Interviewer: How does a nanobody grip a patch of β-strands and loops where greasy side chains sit among charged ones? The target is an archaeal N-acetyltransferase, possibly just one domain of it.

Target sequence: MDEKVLHIGDEFLIRLAKGKYAHLEYHISADALYIDSTFVPDEYRGQGLADILTKAVIEYAKENNLKTVPVCSYAKLFFERHPEYQNLL

Starting nanobody: QVQLQESGGGLVQAGGSLRLSCAASGNISGISLLGWYRQAPGKEREFVAAIDSDGFPFYADSVKGRFTISRDNAKNTVYLQMNSLKPEDTAVYYCASFMPRYWGQGTQVTVSS

Folding the sequences together gives this model.
Amino acid sequence: MDEKVLHIGDEFLIRLAKGKYAHLEYHISADALYIDSTFVPDEYRGQGLADILTKAVIEYAKENNLKTVPVCSYAKLFFERHPEYQNLL
Amino acid sequence: QVQLQESGGGLVQAGGSLRLSCAASGNISGISLLGWYRQAPGKEREFVAAIDSDGFPFYADSVKGRFTISRDNAKNTVYLQMNSLKPEDTAVYYCASFMPRYWGQGTQVTVSS
């Protein structure tokens, strides 16, 4: 498992195995980045992969002076669990 | 150093097909993900397709079903088969690696209506 985060198109990805990726999808509208979905295959859950992807997209939003809008349920919970990132909302 | 060399661009009528090639050379042992971006006049460079070393492809929604990316690891070459071309596909197409990021010089694709 390679924990490097890839940024391809409007997605952030982690390669887990042949043909298996954890991914986060987003879109940008106006001055905000919308975190639309996160997916981690069941057999890889509980390893913090979705947190890694979410932190990557937040850092990308910071670098581009974008606010973040957590659309998917995971992203909403992420900001609740991580008050240190709530200034980006 | 890594060099990415595109070829296969040109002028084609709408509904037609083109095949782009990208040959990678130099110190490429650490590069597993190669692909294509495009940039139309006055627009930002946008993702088109990518393929990993195992042949797993990624596509932008705008090209799914029309474009096919493939890879020949023995030749360190990536191909983009573009079918059912539309005028909005007109752009400079850039070969790219993703980690680390390298860019080719680009090849022009022009789709006339």
């Amino acid at each position: 498992m390679d924990e490097k985060v890839l940024h391809i198109g409007d997605e952030f990805l982690i390669r887990l195995a042949k043909g298996k990726y954890a991914h986060l999808e987003y879109h940008i509208s106006a001055d905000a980045l919308y975190i639309d979905s996160t997916f981690v295959p069941d057999e890889y859950r509980g390893q913090g992969l979705a947190d890694i992807l979410t932190k990557a997209v937040i850092e990308y939003a910071k670098e581009n002076n974008l606010k973040t809008v957590p659309v998917c349920s995971y992203a909403k919970l992420f900001f609740e669990r991580h008050p240190e990132y709530q200034n980006l909302l | 150093q890594v060099q990415l060399q595109e070829s296969g661009g040109g002028l084609v009528q709408a509904g037609g097909s083109l095949r782009l090639s990208c040959a990678a050379s130099g110190n490429i042992s650490g590069i597993s993900l190669l692909g294509w971006y495009r940039q139309a006049p006055g627009k930002e460079r946008e993702f088109v397709a990518a393929i990993d070393s195992d042949g797993f492809p990624f596509y932008a929604d705008s090209v799914k079903g029309r474009f096919t990316i493939s890879r020949d690891n023995a030749k360190n070459t990536v191909y983009l088969q573009m079918n059912s071309l539309k005028p909005e596909d007109t752009a400079v197409y850039y070969c790219a690696s993703f980690m680390p990021r390298y860019w080719g010089q680009g090849t022009q694709v022009t789709v006339s209506s």

Designer: It has to cover the nonpolar groups while leaving the charges a partner or access to water. The structures and binding effects here are model predictions, so experiments might show something different. Numbering is sequential along each chain, with no antibody scheme; every residue we name below 25 is the target's, and the rest are the binder's.

Interviewer: Each step is compared with the reference, the best design so far. We begin with S32->Y/S53->D, in CDR1 and CDR2. Neither serine has a steady target contact. What happens?

Designer: The pair is predicted to improve binding and becomes the reference. Y32 lies against target L6 and R15, and D53 forms a salt bridge with R15. Added burial and charge pairing could both contribute.

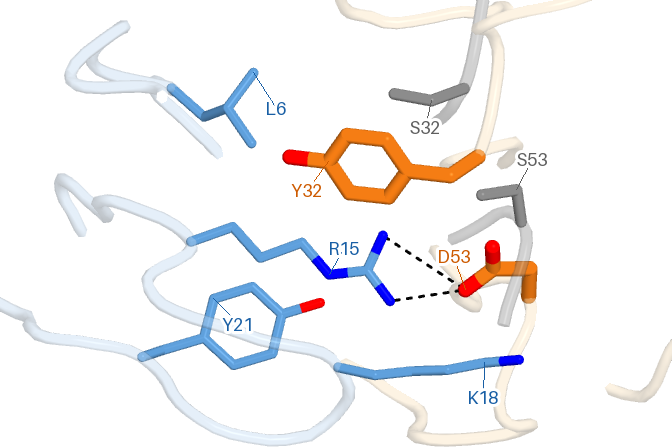
S32->Y/S53->D near target L6, R15, K18 and Y21, with old side chains gray, new ones orange and target residues blue. Dashes in these pictures mark polar contacts in a single prediction; a bond that most other predictions lack is treated as absent in the text.

Interviewer: Next is D52->N/M99->L. D52 hydrogen-bonds to target Y21, while M99, in CDR3, rests on K4 and L6.

Designer: Predicted binding is severely impaired. No reliable bound arrangement emerges, so I cannot say whether the lost charge or the branched leucine is responsible.

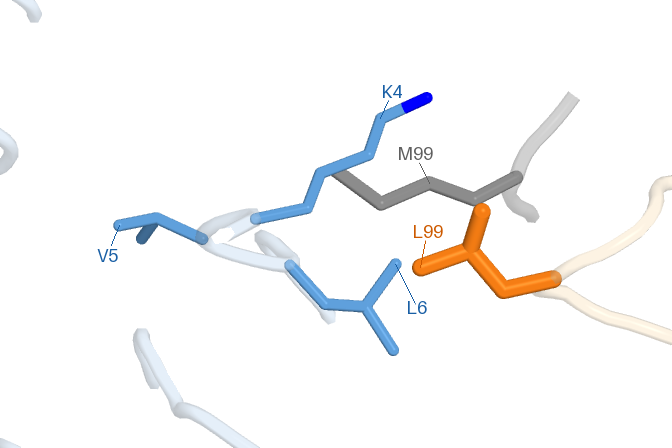
M99->L beside target K4, V5 and L6.

Interviewer: What about A50->K/F58->L in CDR2? A50 grazes target I8, and F58 covers L13 and Y21.

Designer: This is predicted to impair binding greatly, and the nanobody's placement becomes uncertain. A long, charged lysine may fit poorly beside I8, and leucine offers less surface than the ring.

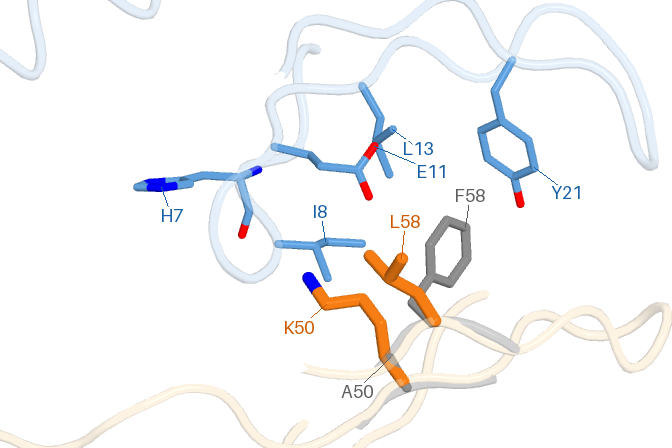
A50->K/F58->L, overlaid on the earlier design's pose, near target I8, L13 and Y21.

Interviewer: Then L33->V/M99->E. L33 sits against target I8, and M99 against K4 and L6.

Designer: A large improvement in binding is predicted, and both substitutions enter the reference. V33 touches L6, and E99 lies along K4. Elsewhere, D52 pairs with R15, and R101 hydrogen-bonds to the backbone of H7. An acid near lysine and a smaller residue at 33 may let the loops settle better, though their shares cannot be separated.

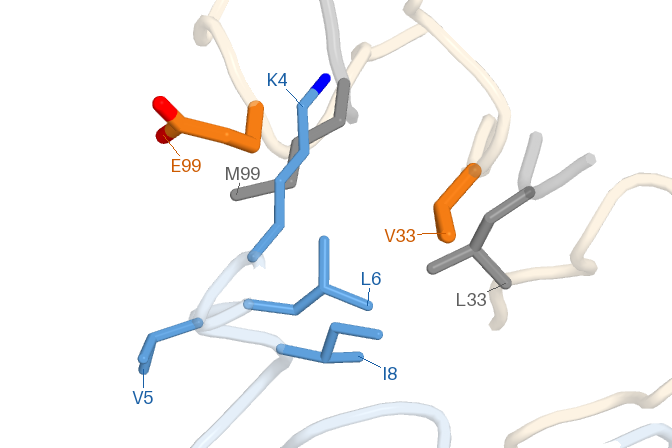
L33->V/M99->E near target K4, V5, L6 and I8.

Interviewer: How does Y32->W/A50->L fare? Y32 now hydrogen-bonds to target D2 and leans on D2, L6 and R15; A50 just brushes I8.

Designer: It is predicted to impair binding sharply, leaving no trustworthy model of the complex. Both side chains grow, so crowding is plausible.

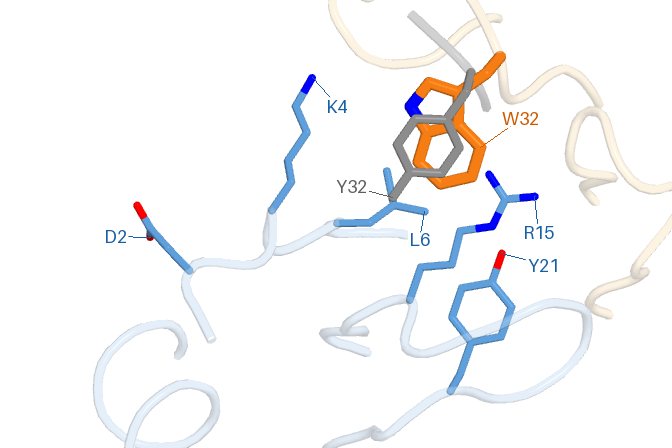
Y32->W among target D2, K4, L6, R15 and Y21.

Interviewer: And Y32->W/D52->S? That replaces the same tyrosine, plus the aspartate that binds target R15 and Y21.

Designer: Binding is predicted to be heavily impaired. W32 reaches L6, R15 and Y21 but loses D2. S52 keeps the hydrogen bond to Y21 without the salt bridge. Extra ring surface apparently does not compensate for the lost polar interactions.

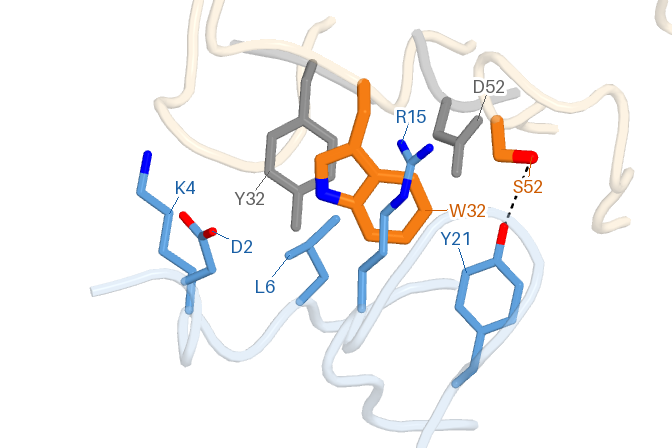
Y32->W/D52->S near target D2, L6, R15 and Y21.

Interviewer: Now D54->E/F58->L. D54 pairs with target R15 and touches K18, while F58 spans I8, L13 and Y21.

Designer: The prediction is strongly impaired binding. E54 switches its salt bridge to K18, L58 retains only I8, and D52 lets go of R15. I suspect leucine leaves the hydrophobic patch underfilled, although the longer acid may also matter.

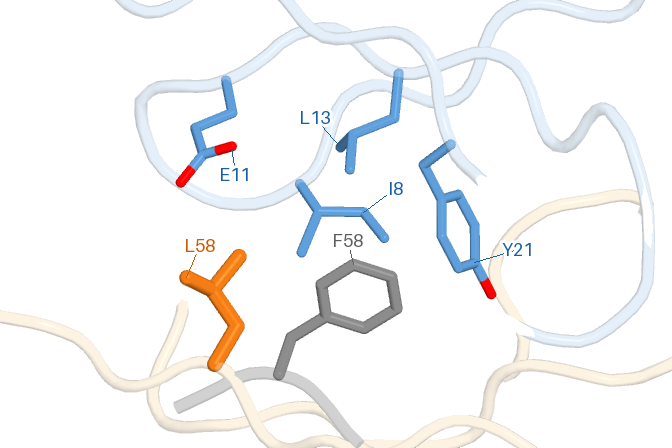
F58->L facing target I8, E11, L13 and Y21.

Interviewer: What of F56->S/R101->W? F56 rests on target G19 and Y21, and R101 bonds to the H7 backbone.

Designer: Predicted binding is essentially unchanged, and the reference stays. S56 has no lasting contact, and W101 only skims H7. Either the old contacts are dispensable here, or the two substitutions offset each other.

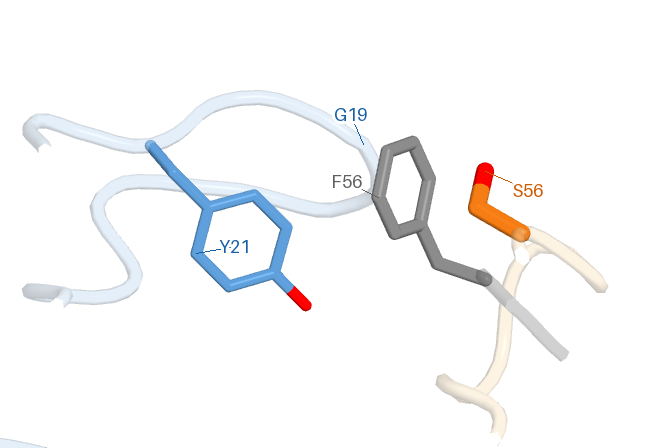
F56->S beside target G19 and Y21.

Interviewer: Consider Y32->D/D54->A. Y32 contacts target D2, L6 and R15; D54 contacts R15 and K18.

Designer: Together they are predicted to impair binding. D32 hardly reaches K4 and R15, while A54 keeps K18 but cannot form a salt bridge. Losing the tyrosine's broad cover is one possible cause.

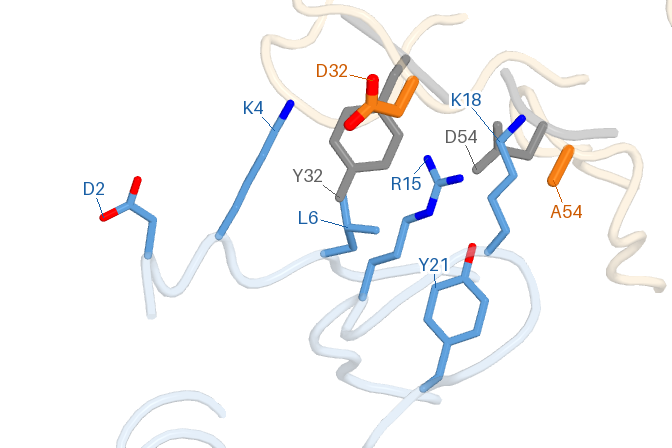
Y32->D/D54->A near target D2, L6, R15 and K18.

Interviewer: Next, A50->L/F58->R, at the alanine bordering target I8 and the ring over I8, L13 and Y21.

Designer: A major impairment of binding is predicted, with no dependable pose. Arginine would put charge on a greasy patch. Enlarging A50 has also accompanied a lost pose every time, which suggests little room there.

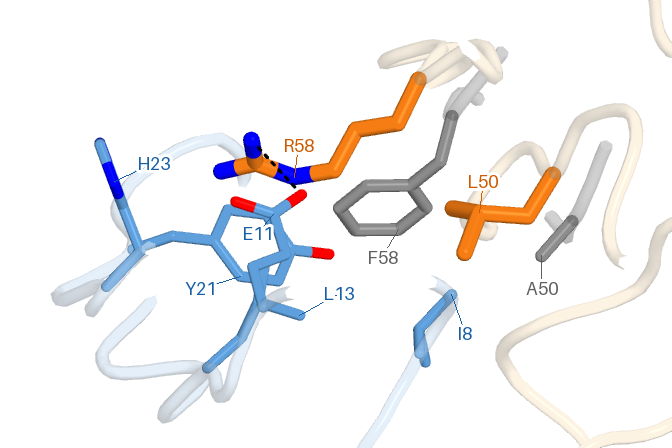
A50->L/F58->R near target I8, E11, L13 and Y21.

Interviewer: And G30->W/D53->W? The backbone of G30 hydrogen-bonds to target K4, and D53 pairs with R15.

Designer: These are predicted to impair binding. W30 scarcely meets K4, and W53 finds no steady partner. Two polar interactions seem to be traded for rings that bury little.

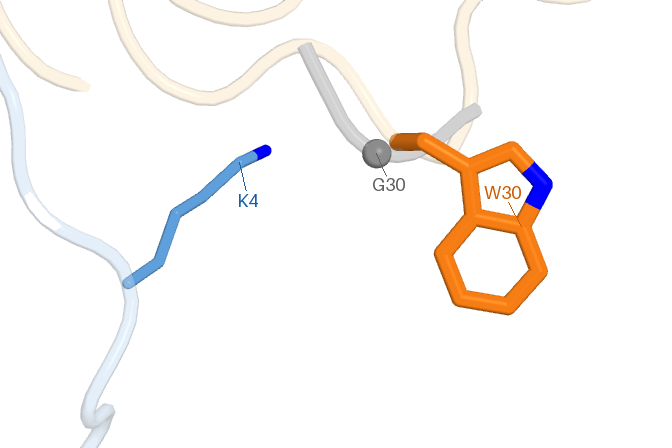
G30->W beside target K4.

Interviewer: What about D54->A/F56->I? D54 engages target R15 and K18, and F56 covers G19 and Y21.

Designer: This step is predicted to improve binding, so it becomes the reference. A54 still touches K18, and I56 touches G19. D52 loses its R15 salt bridge but rests against Y21, while D53 gains K18 and V33 meets I8. Perhaps compact side chains suit this target loop, and D53 suffices as the partner for R15.

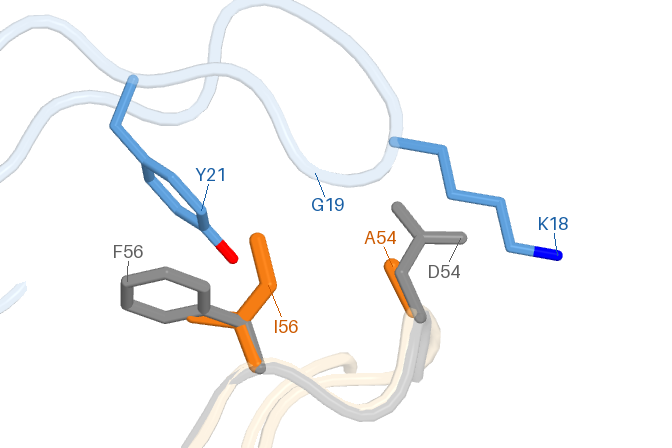
D54->A/F56->I, with the old binder overlaid on the new pose, near target K18, G19 and Y21.

Interviewer: Then I28->T/P100->K, in CDR1 and CDR3. Neither original residue has a steady target contact.

Designer: Binding is predicted to be drastically impaired, and no convincing pose remains. Contacts do not explain it; these residues may support the shapes of their loops.

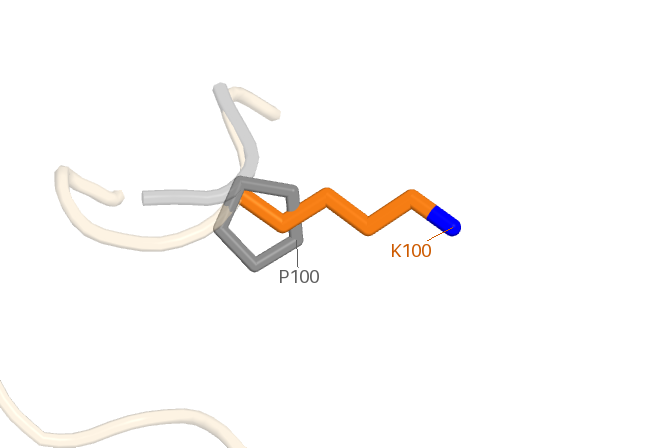
P100->K, overlaid on the earlier design's pose, with no target residue close enough to draw.

Interviewer: How about A54->V/I56->S, where A54 touches target K18 and I56 touches G19?

Designer: That is predicted to impair binding. V54 reaches both K18 and G19, but S56 holds nothing steadily, and D53 loses K18. Since serine at 56 was tolerated in another combination, valine's bulk may share the blame.

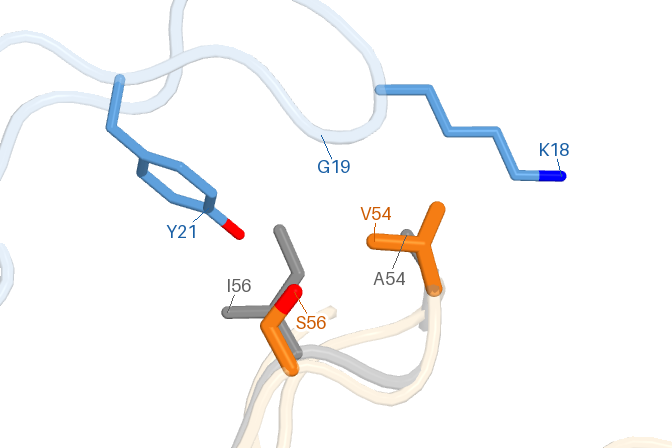
A54->V/I56->S near target K18, G19 and Y21.

Interviewer: Now Y32->E/A54->D. In this reference Y32 lies on target R15, and A54 on K18.

Designer: Impaired binding is the prediction. Both new acids form salt bridges with R15, but E99 loses its bridge to K4. Acids clustered around one arginine probably repel each other, and each is costly to strip of water.

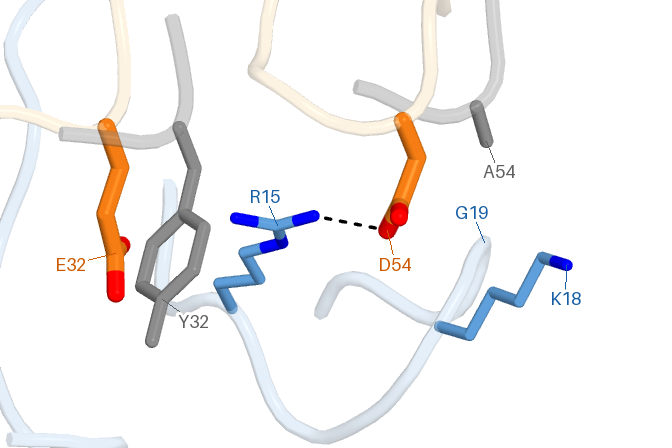
Y32->E/A54->D near target R15, K18 and G19.

Interviewer: And Y32->E/E99->D? Y32 rests on target R15; E99 touches K4 and L6 and pairs with K4.

Designer: The pair is predicted to impair binding. D99 preserves those contacts, and E32 adds a salt bridge to R15, so the contacts alone do not explain it. The recurring loss of the tyrosine ring is my main suspect.

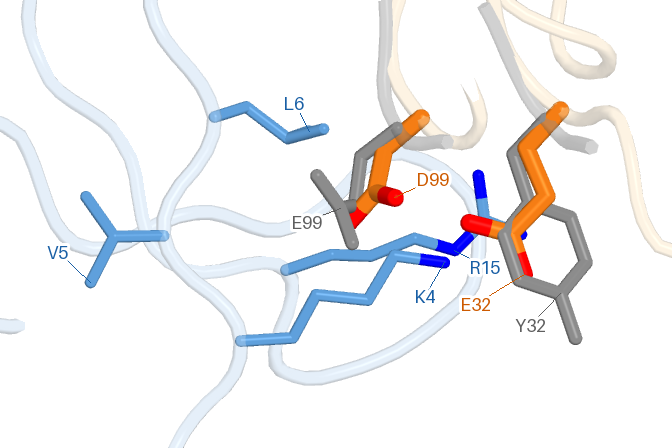
Y32->E/E99->D near target K4, L6 and R15.

Interviewer: What happens with Y32->D/F58->K? Y32 covers target R15, and F58 covers I8 and L13.

Designer: It is predicted to impair binding substantially. D32 pairs with R15, and K58 with D10 and E11. K58 keeps I8 but leaves L13, and E99 loses its K4 bridge. The new salt bridges appear to be poor substitutes for aromatic packing.

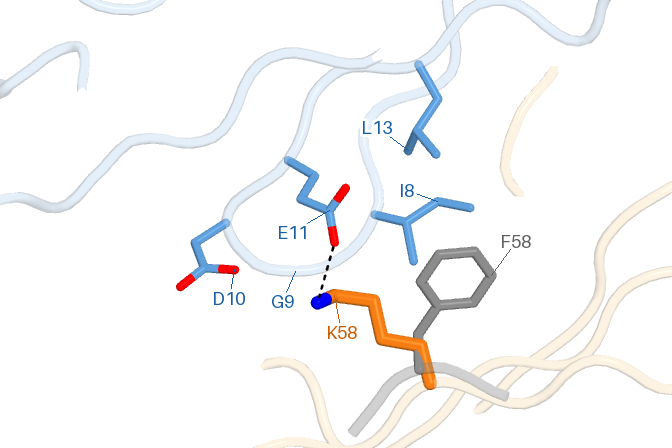
F58->K near target I8, D10, E11 and L13.

Interviewer: Take D52->G/D53->E. D52 hydrogen-bonds to and rests on target Y21; D53 pairs with R15 and touches K18.

Designer: Here binding is predicted to be impaired. E53 keeps both partners, whereas G52 is nearly out of reach of Y21. The lost hydrogen bond and a floppier loop are likely reasons.

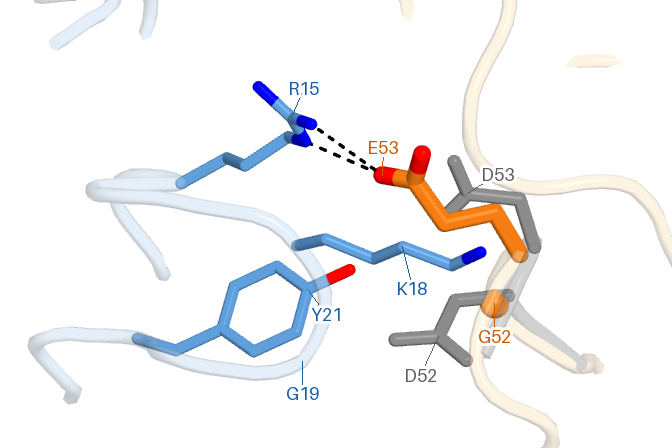
D52->G/D53->E near target R15, K18 and Y21.

Interviewer: Which design comes out best overall?

Designer: The one carrying S32->Y/L33->V/S53->D/D54->A/F56->I/M99->E. It is predicted to improve binding greatly over the start, with a confidently modelled interface.

Final nanobody: QVQLQESGGGLVQAGGSLRLSCAASGNISGIYVLGWYRQAPGKEREFVAAIDDAGIPFYADSVKGRFTISRDNAKNTVYLQMNSLKPEDTAVYYCASFEPRYWGQGTQVTVSS

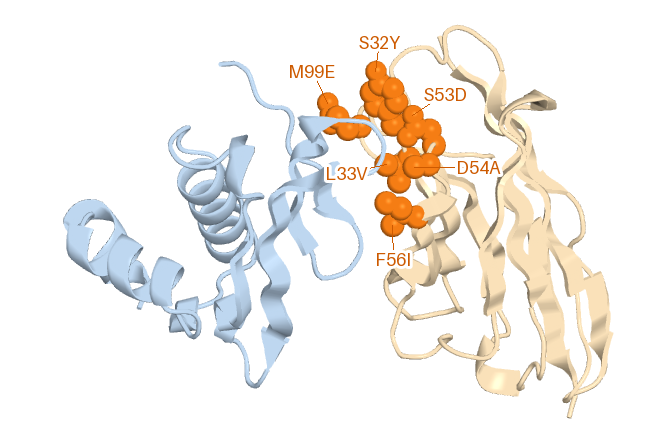
The whole final complex, with the target pale blue, the binder pale orange and side chains that differ from the start as orange spheres.

Interviewer: So what does this target want from a binder?

Designer: The predictions favor a hydrophobic center, with V33, F47, F58 and F98 around target I8, and the F58 ring also covering L13. Around it they favor a few well-placed acids: D52 for target Y21, D53 for R15 and E99 for K4. Tyrosine at 32 suits R15, and compact, nonpolar A54 and I56 suit the K18 and G19 loop.

They argue against enlarging A50, replacing the rings at 32 or 58, crowding more acids around R15, or assuming that I28 and P100 are free to change. Since substitutions always come in pairs, each single-position preference remains an inference.